# Side-chain swaps in a minibinder against a helix-turn-helix regulator

The target is a helix-turn-helix transcriptional regulator from Sulfurimonadaceae.

Target sequence: MIVTAINLEQSKVQWEVTCMSSRKTLPIEELHFKIGQNVKKYREEKGFTQLDLSHEIGHSTTTIISLAEIGKRKHFNIQQLYQISIALDVDICQFFEIDT

Starting binder: GVEETRREALRRIDAAKDNDEDLNTLFILFIAIHRRNSLNKAVADVYFDGLDMIADLTKNPVDRAIMRDTIGRLREKVRRRQEAAQ

Predicted structure:
């Protein structure tokens, strides 16, 4: 049962490994971090402060943007990413670039 | 391989189907896996089928429309990448 034990031990991550040719894992927390870093990258390139961006997407404070850019306890949902893509004039798919 | 990828994708979708927040998270995850790897066509099609299903199951019409637009953009990027590889 070594193979079964390995599969059980990795059950949360096994889906990502099985779906990838390299068998590398990408924990969901790392995904949210990378998306948040991409948002930050494009926001800074376009000259937006976190407050500017927060106002553009309908928030009065920076709390959501600042926490979601870090990606630990908050993360961007698809609607927020869409609104940000419009505000920054960036293709939403750019936020999902993980390996480049 | 492909069939086990499909079964796992369907299992994840079934687990999320009643909760738009879970569907939103799963949508982002499926995109990230697809973007991270140079998947063969059969596996890529499983993920595109999965993304379409997530959009169809999403109850919020604004989220659903955004998801469908994103899927279309991703398919176009894959098409261009395949042409550049020839």
């Amino acid at each position: 049962m070594i193979v079964t034990a390995i599969n059980l031990e990795q059950s949360k991550v096994q889906w990502e490994v099985t779906c990838m040719s390299s068998r590398k894992t990408l924990p969901i927390e790392e995904l949210h971090f990378k998306i948040g870093q991409n948002v930050k990258k494009y926001r800074e390139e376009k000259g937006f402060t976190q407050l500017d961006l927060s106002h553009e997407i309908g928030h009065s404070t920076t709390t959501i943007i600042s926490l979601a850019e870090i990606g630990k306890r908050k993360h961007f949902n698809i609607q927020q990413l869409y609104q940000i893509s419009i505000a920054l004039d960036v293709d939403i798919c750019q936020f999902f670039e993980i390996d480049t | 391989g492909v069939e086990e990828t499909r079964r796992e994708a369907l299992r994840r979708i079934d687990a999320a189907k009643d909760n738009d927040e879970d569907l939103n998270t799963l949508f982002i995850l499926f995109i990230a896996i697809h973007r991270r790897n140079s998947l063969n066509k059969a596996v890529a099609d499983v993920y595109f089928d999965g993304l379409d299903m997530i959009a169809d199951l999403t109850k919020n019409p604004v989220d659903r429309a955004i998801m469908r637009d994103t899927i279309g953009r991703l398919r176009e990027k894959v098409r261009r990448r395949q042409e550049a590889a020839q």

All structures here are modelled rather than measured, so read every effect on binding as a prediction.

## 1. I66G

Ile66, on binder helix 4, rests against the target's Ile78, Gln79 and Tyr82. Does binding drop after I66G? No, it is predicted to stay level, and the starting design remains the baseline.

Glycine only grazes this patch, but the binder shifts, bringing its Ile28 and Met67 against target Ile78. That may offset the missing side chain.

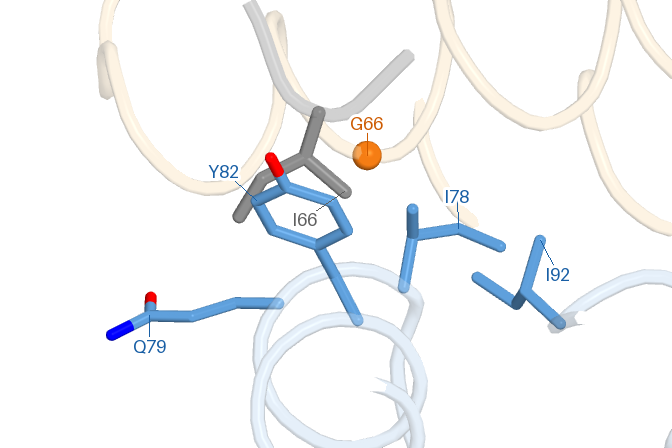
I66G beside target Ile78, Gln79 and Tyr82, with the old side chain gray, the new residue orange and the target's residues blue. Dashes in these pictures mark polar contacts in a single prediction; the description keeps to bonds found in a majority of the models.

## 2. R35E

On binder helix 2, Arg35 forms a salt bridge with target Glu97. How should we characterise R35E? As neutral in the prediction, so the baseline stands.

The bridge disappears, but the binder moves and its Lys77 pairs with Glu97 instead, which may cushion the charge reversal.

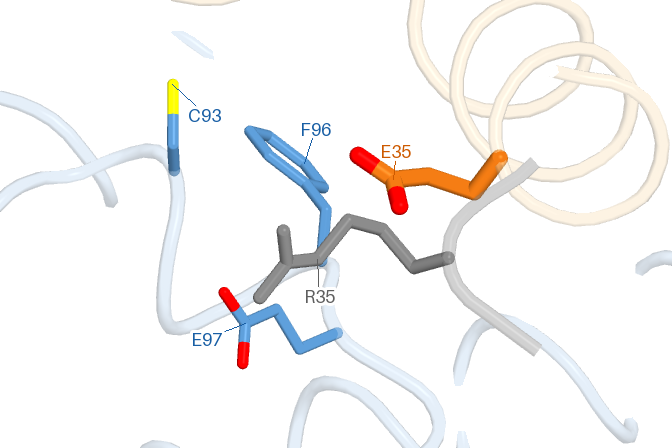
R35E near target Cys93, Phe96 and Glu97.

## 3. I31A

Binder Ile31, on helix 2, lies against target Phe96. What's the likely effect of I31A? A large gain in predicted binding, making this the new baseline.

Alanine still meets Phe96, while the binder resettles: its Ile28 reaches target Ile78 and Leu81, and its Leu29 reaches target Ile28. The bulkier isoleucine probably kept the helix from seating against these hydrophobic residues.

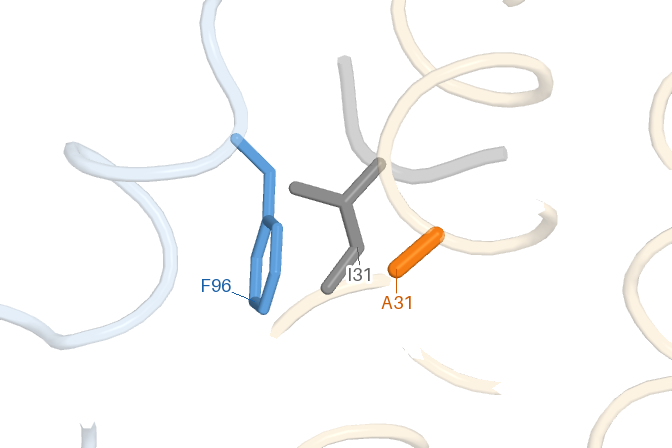
I31A next to target Phe96.

## 4. I33E

In this baseline, Ile33 on binder helix 2 has no lasting contact with the target. Is I33E an upgrade? Yes, a predicted upgrade, and it is carried forward.

In a shifted pose, glutamate lies against target Thr25 and Leu31 and hydrogen-bonds to the backbone of target Leu26. Binder Arg36 also gains a salt bridge to target Asp99. A carboxylate can accept a backbone hydrogen bond where isoleucine cannot, which may explain why it suits this loop.

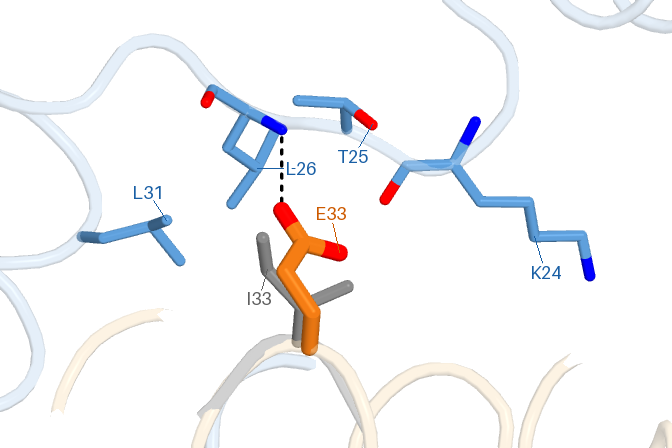
I33E with target Thr25, Leu26 and Leu31, the old binder laid onto the new pose.

## 5. N40D

Asn40 sits in a binder loop without a regular target partner. Does N40D weaken binding? No, computed binding holds level, and the swap is left behind.

Aspartate finds no partner either, which probably explains the indifference, although binder Leu29 loses touch with target His32.

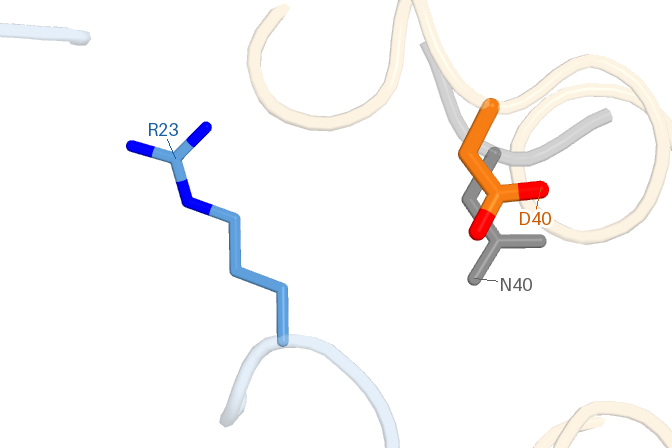
N40D with target Arg23.

## 6. G1F, E33Y and I66L

The binder's terminal Gly1 is free of the target, its Glu33 holds target Thr25, Leu26 and Leu31, and its Ile66 covers target Ile78, Gln79 and Tyr82. How do G1F, E33Y and I66L fare together? Very unfavourably: predicted binding suffers badly, and none is kept.

Phe1 skims target Thr18. Tyr33 retains only target Leu31, giving up the backbone hydrogen bond, and Leu66 loses target Ile78 as the binder shifts. The lost bond is a plausible cause, but no swap is tested alone.

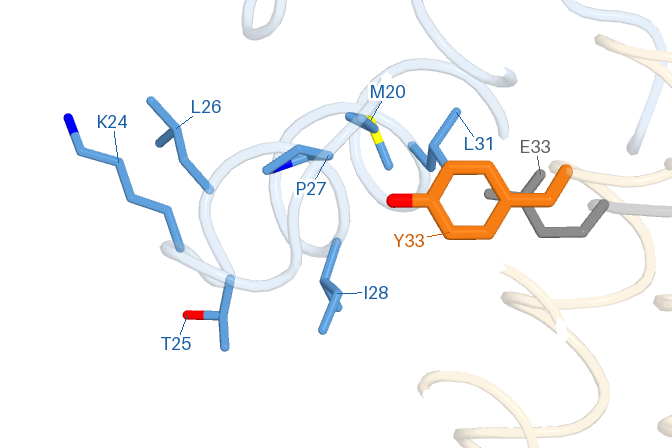
E33Y among target Lys24, Thr25, Leu26 and Leu31.

## 7. E4S, R35L and N37Y

Binder Glu4, on helix 1, brushes target Cys19. On helix 2, Arg35 contacts target Phe96 and pairs with Glu97, while Asn37 grazes target Lys24. What should we expect from E4S, R35L and N37Y? A predicted gain, and all three join the baseline.

Ser4 makes no lasting contact. Leu35 lies against target Phe96 and Glu97 without the salt bridge, and Tyr37 hydrogen-bonds to the backbone of target Ser22 and Arg23. Binder Ile28 also picks up target Leu31 and Ile35. Either hydrophobic packing or the new loop bonds could contribute.

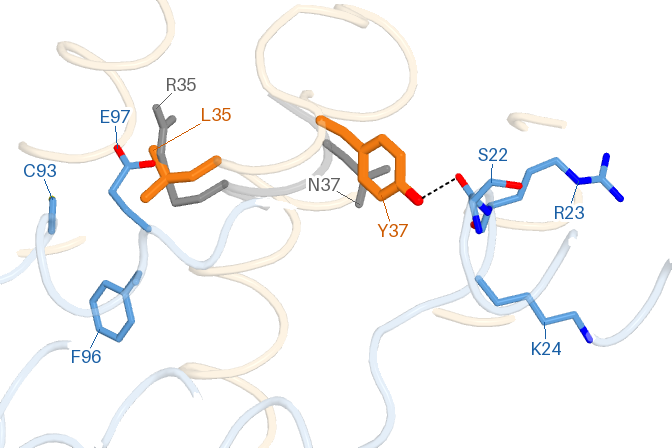
R35L and N37Y with target Ser22, Arg23, Phe96 and Glu97.

## 8. S4E

Binder Ser4 stays clear of the target. Is restoring glutamate with S4E an upgrade? No, the prediction is more of a sidegrade, so serine stays.

Glutamate makes no stable contact either, suggesting that the previous gain came from the helix 2 swaps.

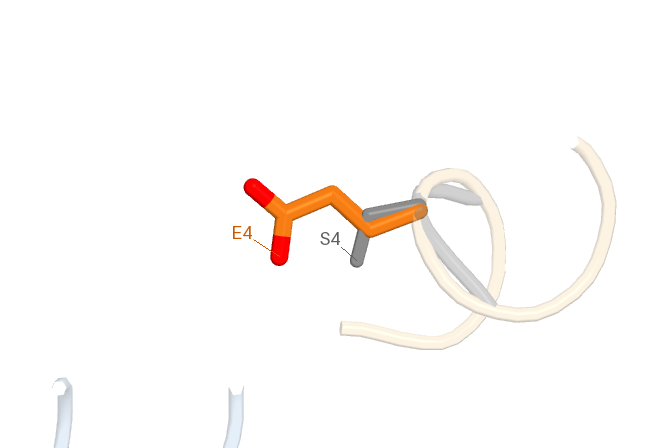
S4E, with no target residue close enough to draw.

## 9. N24E

Asn24, on binder helix 2, touches target Asn77 and Ile78 and hydrogen-bonds to the latter's backbone. Does binding fall with N24E? No, it is modelled as about level, and the baseline is unchanged.

Glutamate preserves those interactions, probably because it too offers an acceptor oxygen. Binder Ile28 sheds some packing at no evident cost.

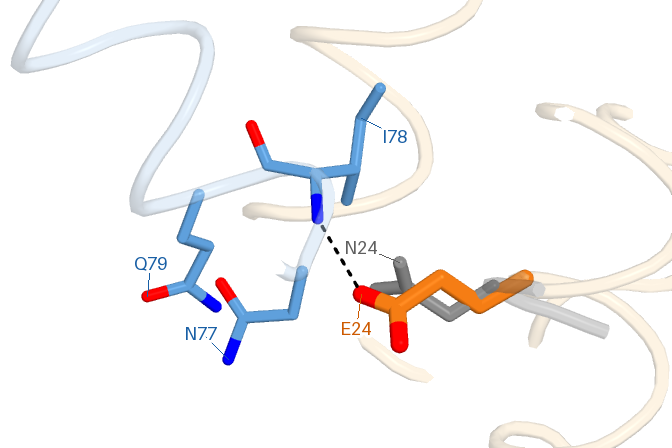
N24E beside target Asn77, Ile78 and Gln79.

## 10. N24Q, A31S and Y37N

Binder Asn24 bonds to the backbone of target Ile78, Ala31 meets target Phe96, and Tyr37 bonds to target Ser22 and Arg23. What is the combined effect of N24Q, A31S and Y37N? Neutral: predicted binding is essentially unaltered, and the baseline holds.

Gln24 keeps the backbone bond and the small Ser31 still meets Phe96, but Asn37 lets go of the loop. Tyrosine's bonds may therefore be dispensable, which points toward R35L in trial 7 without isolating it.

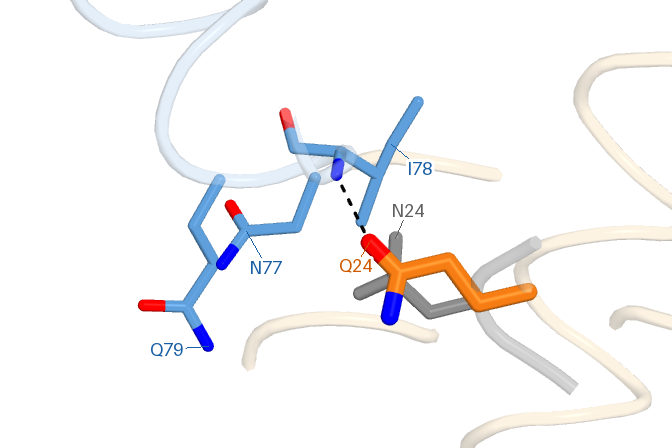
N24Q beside target Asn77, Ile78 and Gln79.

## 11. L74Y

Leu74, on binder helix 4, sits against target Cys93. What is L74Y likely to do? It brings a large predicted loss, so leucine stays.

Tyrosine still touches Cys93, but binder Lys77 trades target Gln94 and Glu97 for Asp91, and binder Arg81 loses its bridge to Glu97. The larger ring may disturb this neighbouring polar network.

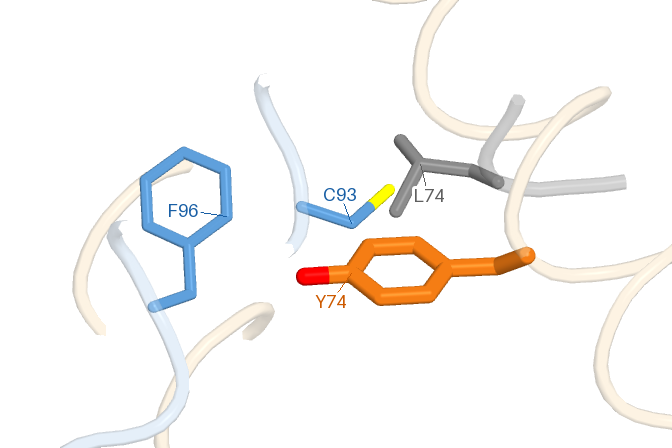
L74Y with target Cys93 and Phe96.

## 12. L29A

Leu29, on binder helix 2, contacts target Thr25 and Leu31. Is L29A a step up? No, it is a predicted step sideways and is not adopted.

Alanine touches target Ile28 instead. The binder's own Ile28 loses some packing, while its Thr25 gains contacts with target His32 and His75, perhaps balancing the loss.

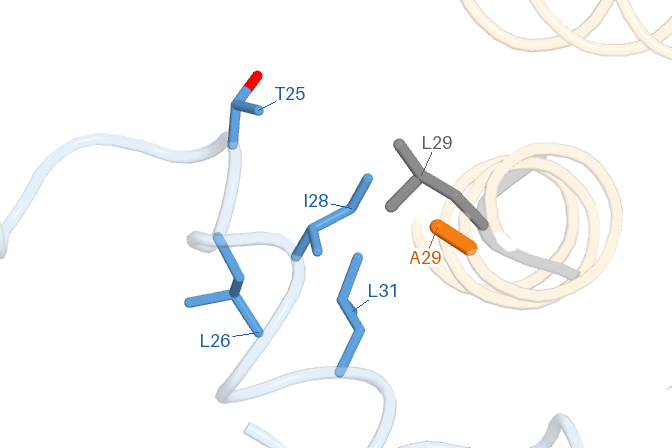
L29A near target Thr25, Ile28 and Leu31.

## 13. R73W

On binder helix 4, Arg73 pairs with target Asp91 and leans on Cys93. Does R73W reduce binding? No, predicted binding stays about the same, and the baseline keeps arginine.

Tryptophan only brushes Cys93, but binder Lys77 switches from target Glu97 to Asp91. That flexible neighbour may make the original bridge replaceable.

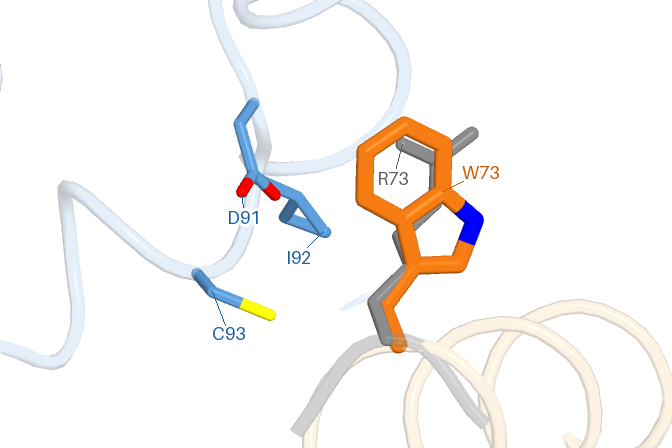
R73W beside target Asp91, Ile92 and Cys93.

## 14. G1E, I28D and I66W

Binder Gly1 has no partner, whereas binder Ile28 nestles among target Leu31, Ile35, Asn77, Ile78, Leu81 and Phe96. Binder Ile66 spans target Ile78, Gln79 and Tyr82. How would we describe G1E, I28D and I66W together? As strongly unfavourable for computed binding, so all are dropped.

Glu1 grazes target Arg23 and Trp66 keeps isoleucine's partners, but Asp28 retains only target Ile35 and Phe96. Burying a charge in a hydrophobic pocket is costly, making I28D the leading suspect, though the other swaps may share the blame.

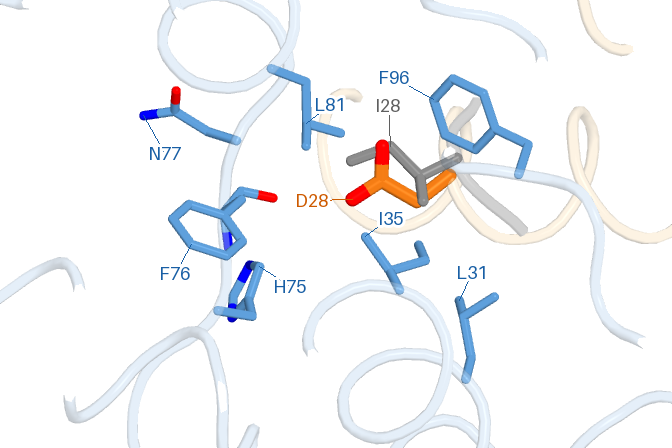
I28D among target Leu31, Ile35, Leu81 and Phe96.

## 15. N24T, I66F and R73V

Binder Asn24 bonds to the backbone of target Ile78, Ile66 covers the target's Ile78, Gln79 and Tyr82, and Arg73 pairs with target Asp91. What's the likely result of N24T, I66F and R73V? A steep loss in predicted binding, leaving the baseline in place.

Thr24 touches Ile78 without the hydrogen bond, Phe66 keeps the same partners, and Val73 meets target Cys93 but cannot form a salt bridge. Losing that bridge was tolerated in trial 13, so threonine's short reach or phenylalanine's bulk may matter more.

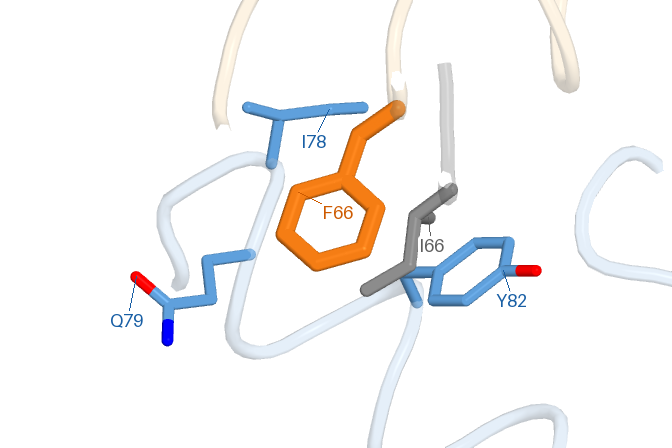
I66F against target Ile78, Gln79 and Tyr82.

## 16. Y47Q

Tyr47, on binder helix 3, makes only glancing contact with target Thr25. Is Y47Q an upgrade? No, it is a predicted downgrade, and tyrosine stays.

Glutamine meets target Trp15, but the binder shifts. Its Ile28 loses target Leu31 and Ile35, and its Leu29 loses target Thr25. Similar losses were tolerated in trial 12, so the contacts do not fully explain this result.

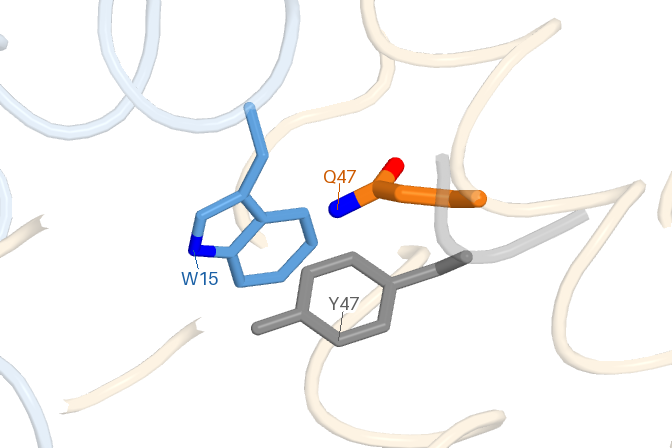
Y47Q with target Trp15, the old binder laid onto the new pose.

## 17. I66R

Binder Ile66 rests on target Ile78, Gln79 and Tyr82. How does I66R affect binding? Unfavourably: modelled binding suffers, and the swap is set aside.

Arginine keeps Gln79 and Tyr82, but target Ile78 loses contact with binder positions 28, 63 and 66. A long, charged side chain may obstruct the compensating packing that glycine allowed on the starting design.

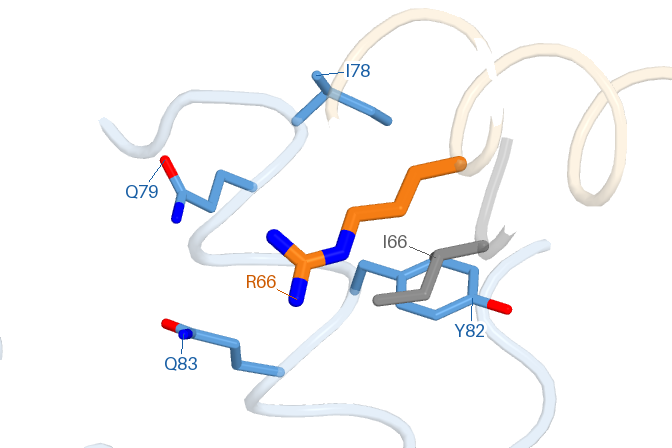
I66R near target Ile78, Gln79, Tyr82 and Gln83.

## What this target wants

The best-ranked variant carries E4S, I31A, I33E, R35L and N37Y. It is predicted to bind far better than the start, with a confidently modelled interface.

Final binder: GVESTRREALRRIDAAKDNDEDLNTLFILFAAEHLRYSLNKAVADVYFDGLDMIADLTKNPVDRAIMRDTIGRLREKVRRRQEAAQ

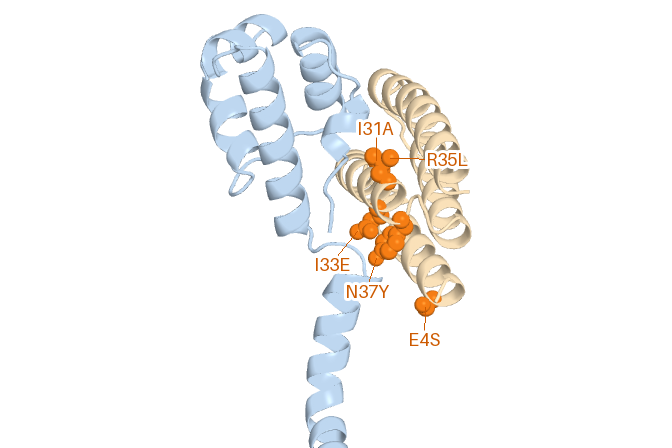
The final complex, with the target pale blue, the binder pale orange and side chains that differ from the start as orange spheres.

The predictions favor a hydrophobic centre on binder helix 2, with isoleucine at 28 reaching target Leu31, Ile35, Ile78, Leu81 and Phe96. Beside Phe96 they favor a small residue at binder position 31, and leucine fits at 35. At the edges, they favor side chains that bond to the target's backbone: glutamate at 33 for Leu26, and asparagine, glutamine or glutamate at 24 for Ile78.

On binder helix 4, the favored design keeps Ile66 against target Ile78 and Tyr82, and Leu74 against target Cys93. Its basic residues face target Asp91 and Glu97, though individual salt bridges appear exchangeable. The predictions argue against tyrosine at binder position 74, arginine at 66 and glutamine in place of Tyr47. Less certainly, since these swaps came with others, they also discourage aspartate at 28, aromatic bulk at 66 and giving up the backbone bonds made by 24 and 33.